The target was a phosphoenolpyruvate–glycerone phosphotransferase from Bacillota, or possibly one domain of it. Its binding site was a patch of helices and neighboring loops, with hydrophobic side chains interspersed among charged ones. The starting design, a 92-residue minibinder, faced it with its second, third and fourth helices.

Target sequence: MSKPFGVLLASHVEELAFGVYKLLKESATNTPLTYAGGTDEGNIGSSFDKIMQAVEENEADHIYAFYDLGSAKMTLEMVSEMCDKSIEIVDCAFIEGAFTASVLINGGNEKEAIDKQLTPLKIK

Starting binder: GDEEEKELRKYGIEQAKKRAKEYGVSEEEAVEIANRMFDVGLGRALLAAIEHIDNMDDKLTEEQKEERKKILVKSLFEYVKEEAKFAKKLNN

Predicted structure:
Amino acid sequence: MSKPFGVLLASHVEELAFGVYKLLKESATNTPLTYAGGTDEGNIGSSFDKIMQAVEENEADHIYAFYDLGSAKMTLEMVSEMCDKSIEIVDCAFIEGAFTASVLINGGNEKEAIDKQLTPLKIK
Amino acid sequence: GDEEEKELRKYGIEQAKKRAKEYGVSEEEAVEIANRMFDVGLGRALLAAIEHIDNMDDKLTEEQKEERKKILVKSLFEYVKEEAKFAKKLNN
Repeated sequence: MSKPFGVLLASHVEELAFGVYKLLKESATNTPLTYAGGTDEGNIGSSFDKIMQAVEENEADHIYAFYDLGSAKMTLEMVSEMCDKSIEIVDCAFIEGAFTASVLINGGNEKEAIDKQLTPLKIK
Repeated sequence: GDEEEKELRKYGIEQAKKRAKEYGVSEEEAVEIANRMFDVGLGRALLAAIEHIDNMDDKLTEEQKEERKKILVKSLFEYVKEEAKFAKKLNN
């Protein structure tokens, strides 16, 4: 049975994405959480293929996607157009927004409750 | 650990002050932004990232590990700059 909600972390650096992933996973052990960071070569930037794979590996029906820089947002938009999964790109503070969503999803909250808590963090 | 997080925060605040004009904020505002980012977990995320790099003995040389750490540090300045834009919106 698929899970209704999950989180995707898109960062301009692979290791930063991993670090945030580890931080969130400790507090939200049951939340479908995947990440992508950096270019295919490991440089600063983003990769369509890495983000697409992170979307495909996420077990959730609906993915809240968080990003740290505008280039990652543009890549997320491209992936969202090419993928059949439901992806909601959230213009929140990266770590704070991703943490809030992850914990609420782990607690089994409905979409309305999650969205309500994300609204004051949408400051991008 | 706790000592490493304190040193990362100290470094991050020092760098935020130096870059305040670049970010379009006062030094005091830059410090507030850096502290907020560390309060929500940036320090723990960075330590996990550094540990991840250090654990790649079978994939990275010591020189490559140091290069990855430099890339990580450089990237934080762009992340702080992005967060500063949103702090200005909140104060306006």

All structures and binding effects here were computed, and none has been tested experimentally. Each step mutated the binder in the best design so far and was compared with that design.

If I had to sum up the prediction for Ser75Gln+Glu78Met, it'd be "much worse." Ser75, on the binder's fourth helix, had nestled against the target's His12 and Val13, with a backbone hydrogen bond to His12. Glutamine kept only the Val13 contact, while position 78 just grazed target Leu69 either way. The longer glutamine may have been a poor fit, though neither mutation was tried alone.

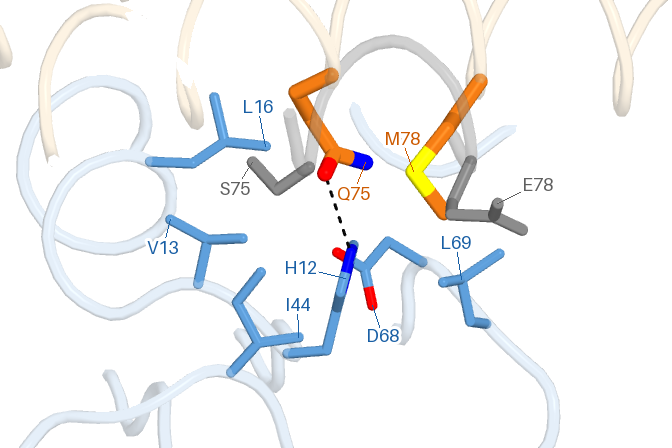
Ser75Gln+Glu78Met near target His12, Val13 and Leu69, with old side chains in gray, new ones in orange and target residues in blue. Only one of the repeated predictions is pictured each time, with dashes for its possible hydrogen bonds; a bond that most other predictions lack is treated as absent in the text.

Modeling suggested that, upon Leu72Ala, the binder lost much of its affinity. This fourth-helix leucine had rested against the target's Leu16, and without it the binder could not be placed reliably. Alanine was probably too short to maintain that hydrophobic contact.

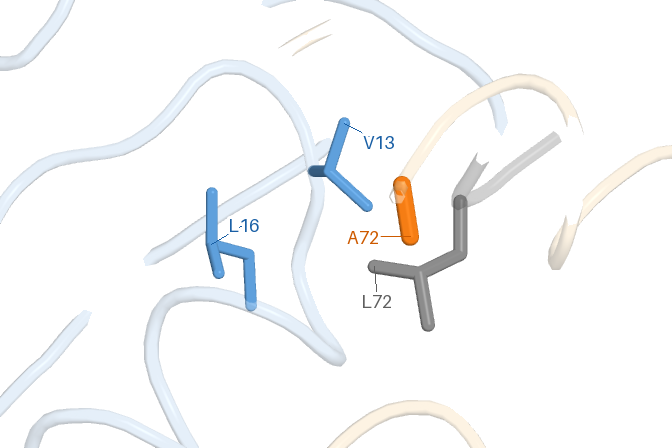
Leu72Ala beside target Val13 and Leu16.

Next came Arg68Ala+Leu90Phe, and predicted binding diminished sharply. Near one end of the fourth helix, Arg68 had formed a salt bridge with target Glu15 and a hydrogen bond to the backbone of target Gly42. At the other end, Leu90 had touched target Ile123. Alanine can make neither of the arginine's bonds, but with two mutations and no dependable model of the complex, the blame could not be divided.

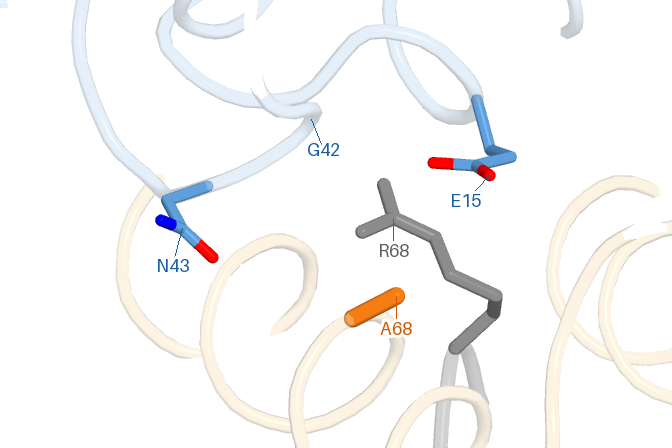
Arg68Ala, overlaid on the earlier design's pose, with target Glu15, Gly42 and Asn43.

Carrying Lys89Trp, the binder was expected to bind far less readily. Lys89, late in the fourth helix, had only brushed the target's Ile123, yet the mutant had no clear binding position. So light a contact did not explain so large a loss.

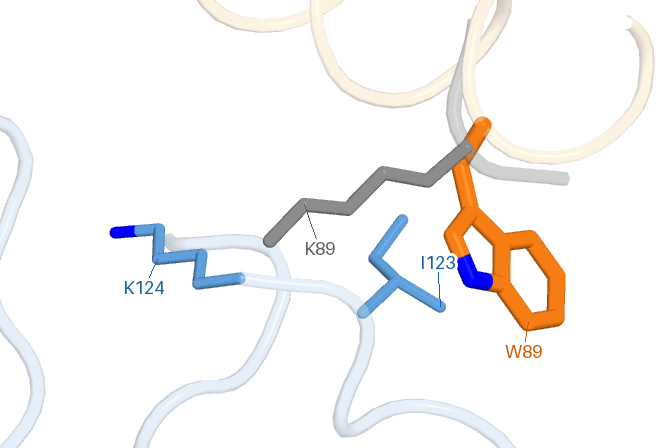
Lys89Trp near target Ile123 and Lys124.

In the model, Arg36Glu appeared to leave the binder much worse at binding. Arg36, on the second helix, had formed a salt bridge with target Glu96. Glutamate made no lasting contact, presumably because like charges repel, and binder Ser75 also lost its hydrogen bond to target His12.

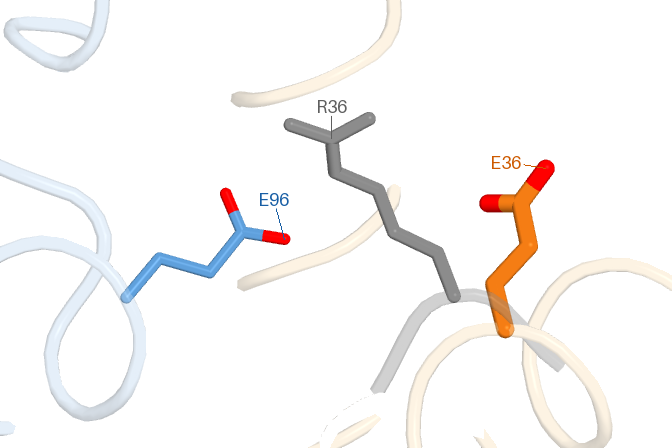
Arg36Glu with target Glu96.

Once Met56Gln was made, the predicted interaction strengthened. Position 56 lay in a binder loop, and neither residue touched the target consistently. A polar side chain may suit such a loop, but the contacts offered no explanation. This became the best design so far.

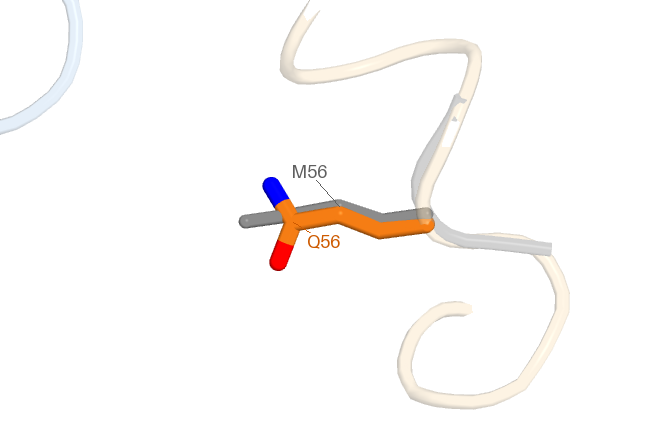
Met56Gln, with no target residue close enough to be drawn.

For Glu83Leu, the prediction in a word was "worse." Glu83, on the fourth helix, had touched target Ala93 and hydrogen-bonded to the backbone of target Phe94. Leucine kept the Ala93 contact, but its side chain cannot form hydrogen bonds, which likely accounted for the decline. Binder Glu82 also lost touch with target Leu69.

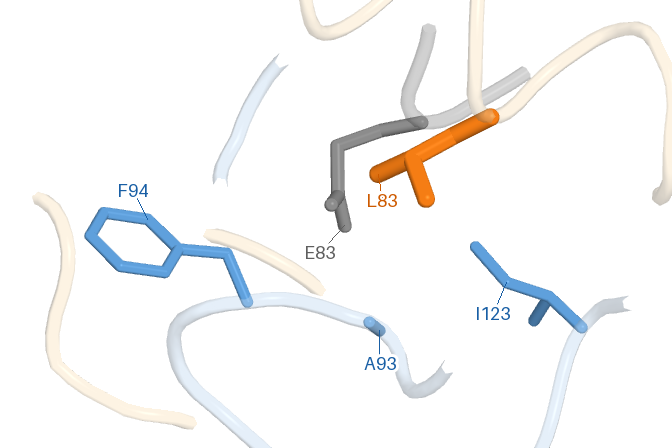
Glu83Leu beside target Ala93, Phe94 and Ile123.

With Ala45Asp+Phe86Leu, modeling suggested a steep loss of affinity. Ala45, on the third helix, had sat against the target's Gly19 and Val20, while Phe86, on the fourth, had met target Asp91, Cys92, Ala93 and Ile123. No reliable pose emerged for the mutant. Burying a charge in alanine's snug spot was a plausible cause, although the pairing left that unproven.

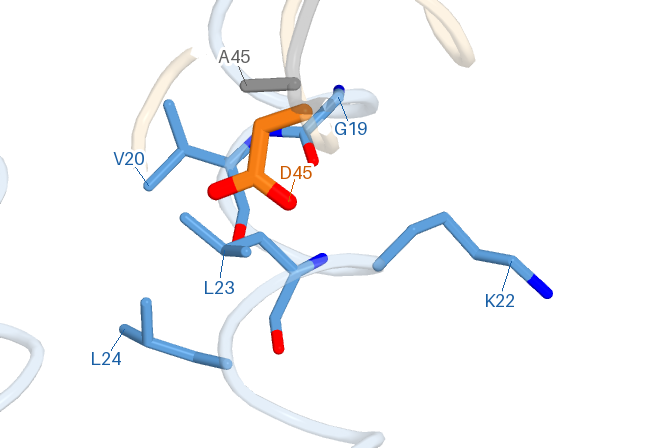
Ala45Asp, overlaid on the earlier design's pose, with target Gly19, Val20 and Leu23.

The next mutant was Val40Tyr, and computed binding was enhanced. Valine, on the second helix, had touched target Ile95 and Glu96. Tyrosine gave up Ile95 and reached Phe99, whose aromatic ring was a natural partner for its own. Elsewhere on the binder, Arg36 settled against target Glu96, Ala45 reached target Leu23, and Tyr79 gained a hydrogen bond to the backbone of target Ile95, though Glu78 lost target Leu69. Tyr40 joined Gln56 in the best design so far.

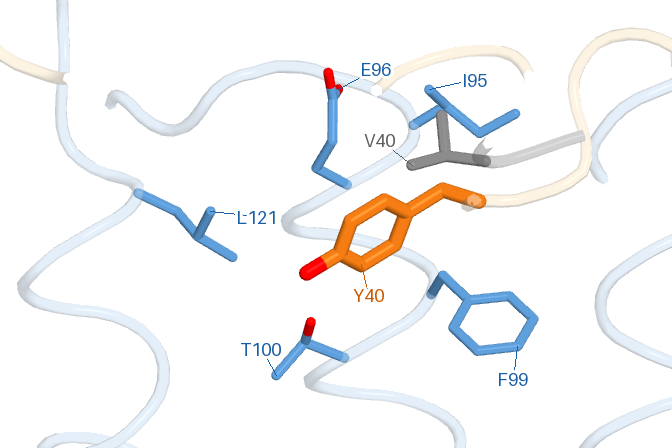
Val40Tyr with target Ile95, Glu96 and Phe99.

Given Phe86Ser, the binder was predicted to bind about as before. Serine touched the target's Ile123 and Lys124, just as phenylalanine had in the best design so far, so the large ring seemed dispensable. With no gain, the mutation was not kept at this step.

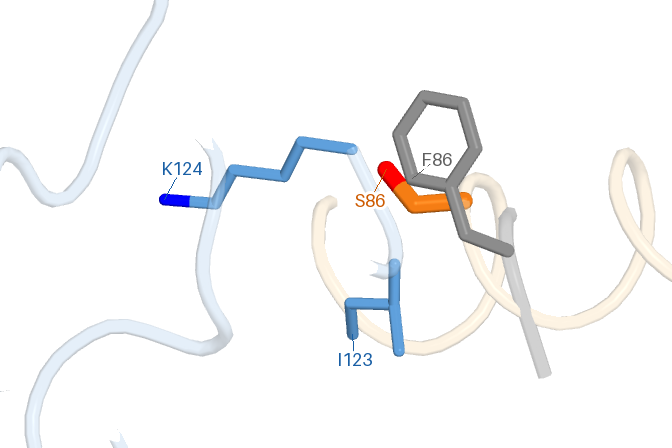
Phe86Ser beside target Ile123 and Lys124.

Leu42Phe+Ala45Pro appeared, in the model, to leave the binder far worse at binding. On the third helix, Phe42 added target Leu16 and Phe94 to leucine's contact with Ile95, and Pro45 touched the same target residues as alanine. However, binder Arg36 and Tyr40 both lost target Glu96, salt bridge included. The bulkier ring or proline's strain on the helix may have shifted the interface.

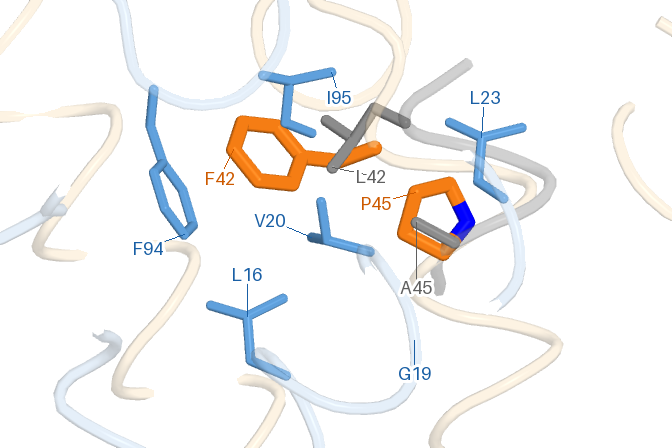
Leu42Phe+Ala45Pro with target Leu16, Gly19, Val20, Leu23, Phe94 and Ile95.

Once Ile53Gln was made, the modeled interaction was badly undermined, and the binder's placement became uncertain. Ile53, on the third helix, had lain against target Glu15. Even a charged residue has a nonpolar stem, and isoleucine may have covered it better than a polar, flexible glutamine could.

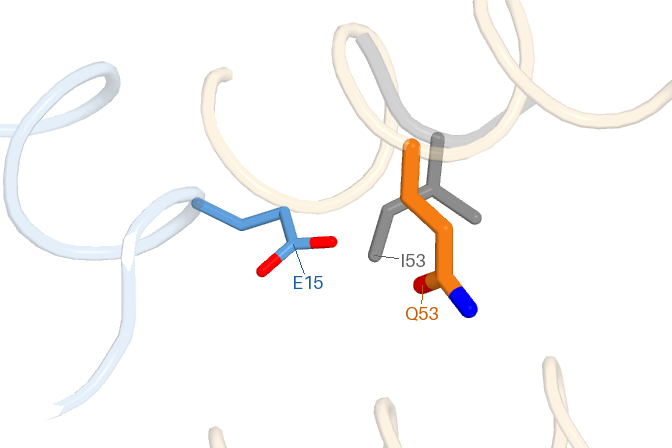
Ile53Gln beside target Glu15.

I'd sum up the forecast for Ala45Gly+Ala49Leu as "far worse." The alanines sat a turn apart on the third helix, Ala45 against the target's Gly19, Val20 and Leu23, and Ala49 against its Glu15. The mutant found no convincing pose. Glycine may have left a gap, and leucine may have crowded the closely fitted helices.

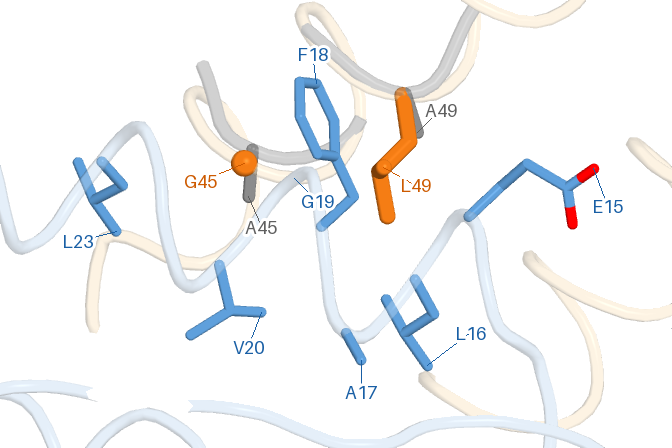
Ala45Gly+Ala49Leu, overlaid on the earlier design's pose, with target Glu15, Gly19, Val20 and Leu23.

Upon Ala49His+Arg68Lys, modeling suggested that affinity fell a long way, again without a trustworthy pose. Both original residues had contacted target Glu15. Histidine added bulk there, while lysine kept the positive charge but lacked the branched tip with which arginine could also engage the backbone of target Gly42. Either could have been responsible.

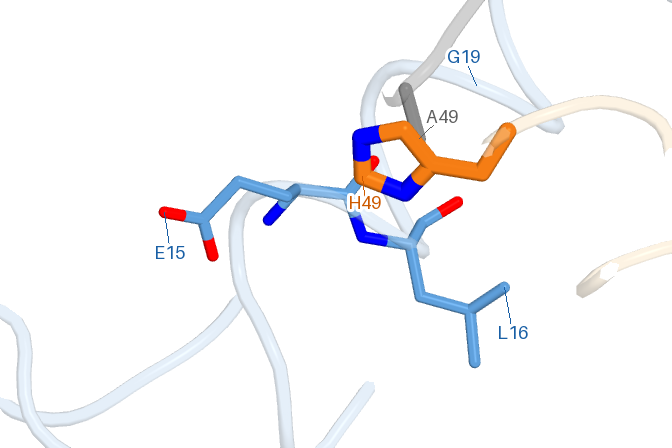
Ala49His near target Glu15, Leu16 and Gly19.

Then came Tyr79Met+Phe86Ser, and predicted binding improved. On the fourth helix, Met79 kept tyrosine's contacts with target Asp68 and Phe94 but lost Ile95, including the hydrogen bond. Ser86 touched target Lys124 but no longer Ile123. Since Phe86Ser alone had been neutral in the same design, the gain probably came from methionine, alone or in concert with serine. Its flexible chain may have fitted better, though the contacts did not show why. Both mutations entered the best design so far.

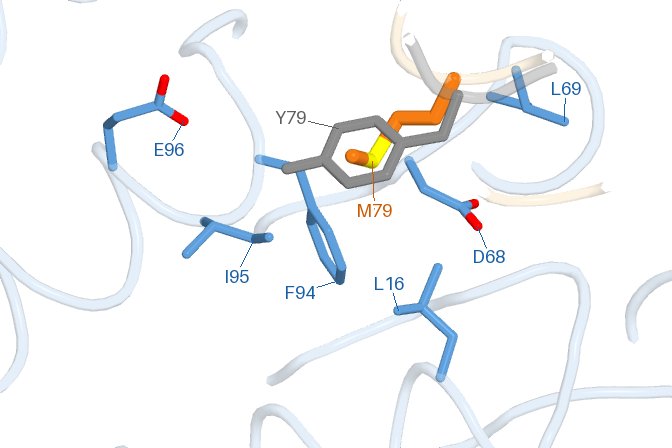
Tyr79Met with target Asp68, Phe94 and Ile95.

With Ala45Gly alone, the binder was expected to bind less readily. Glycine only skimmed the target's Gly19, Val20 and Leu23, where alanine's methyl group had fitted closely, and it also tends to loosen helices. The drop was milder than with Ala45Gly+Ala49Leu, hinting that leucine had added harm, although the parent designs differed.

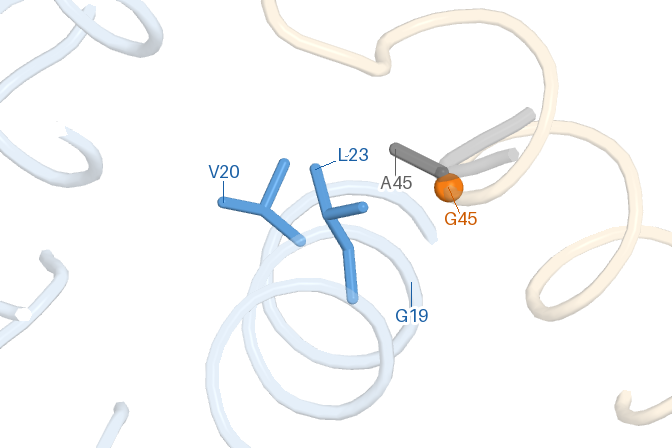
Ala45Gly facing target Gly19, Val20 and Leu23.

In the model, Ile71Met+Leu72Ala left the binder worse at binding. On the fourth helix, Met71 kept target Ile44 but lost Val13, while Ala72 gave up target Glu15 and Leu16 and merely grazed Val13. Binder Ser75 also lost target Val13, and binder Glu83 lost its bond to target Phe94. A new hydrogen bond from binder Ser86 to the backbone of target Ile123 evidently did not compensate. The result fitted the earlier loss with Leu72Ala alone.

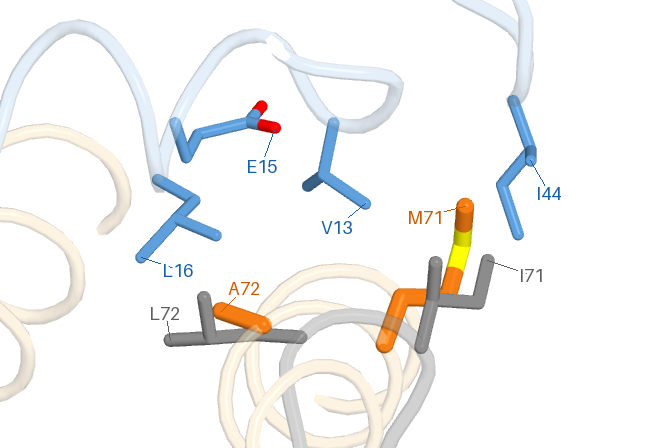
Ile71Met+Leu72Ala with target Val13, Glu15, Leu16 and Ile44.

The best design overall carried Val40Tyr+Met56Gln+Tyr79Met+Phe86Ser. It was predicted to bind far better than the starting design, with a confidently modeled interface.

Final binder: GDEEEKELRKYGIEQAKKRAKEYGVSEEEAVEIANRMFDYGLGRALLAAIEHIDNQDDKLTEEQKEERKKILVKSLFEMVKEEAKSAKKLNN

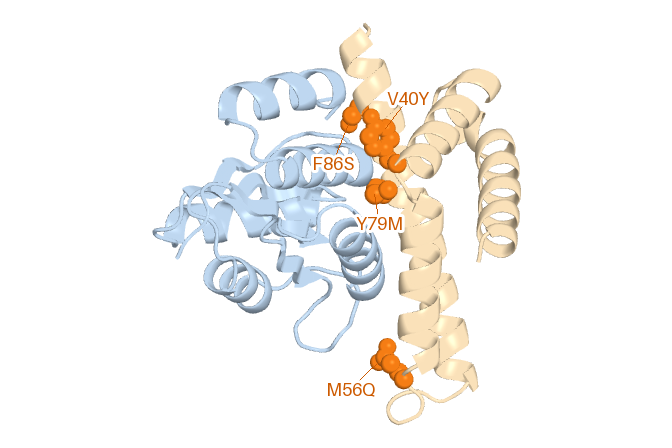
The final complex, with the target in pale blue, the binder in pale orange and side chains that differ from the start as orange spheres.

For this target, the predictions favored a close hydrophobic fit supported by well-placed polar bonds. On the binder, that meant leucine at 72 against target Leu16, isoleucine at 53 against target Glu15, and alanine at 45 against target Gly19, Val20 and Leu23. Tyrosine was preferred at 40, reaching target Phe99, and methionine at 79, beside target Phe94, at least with serine at 86. The polar anchors were Arg36, paired with target Glu96, and Glu83, bonded to the backbone of target Phe94. Arg68, opposite target Glu15, and the small Ala49 and Ser75 also looked worth keeping, though they were only changed alongside other residues. Away from the interface, glutamine was preferred to methionine at 56.

The models argued against a negative charge facing target Glu96, trimming binder Leu72 or Ala45, tryptophan at 89, and probably extra bulk, charge or proline where the binder's third helix lay closest to the target.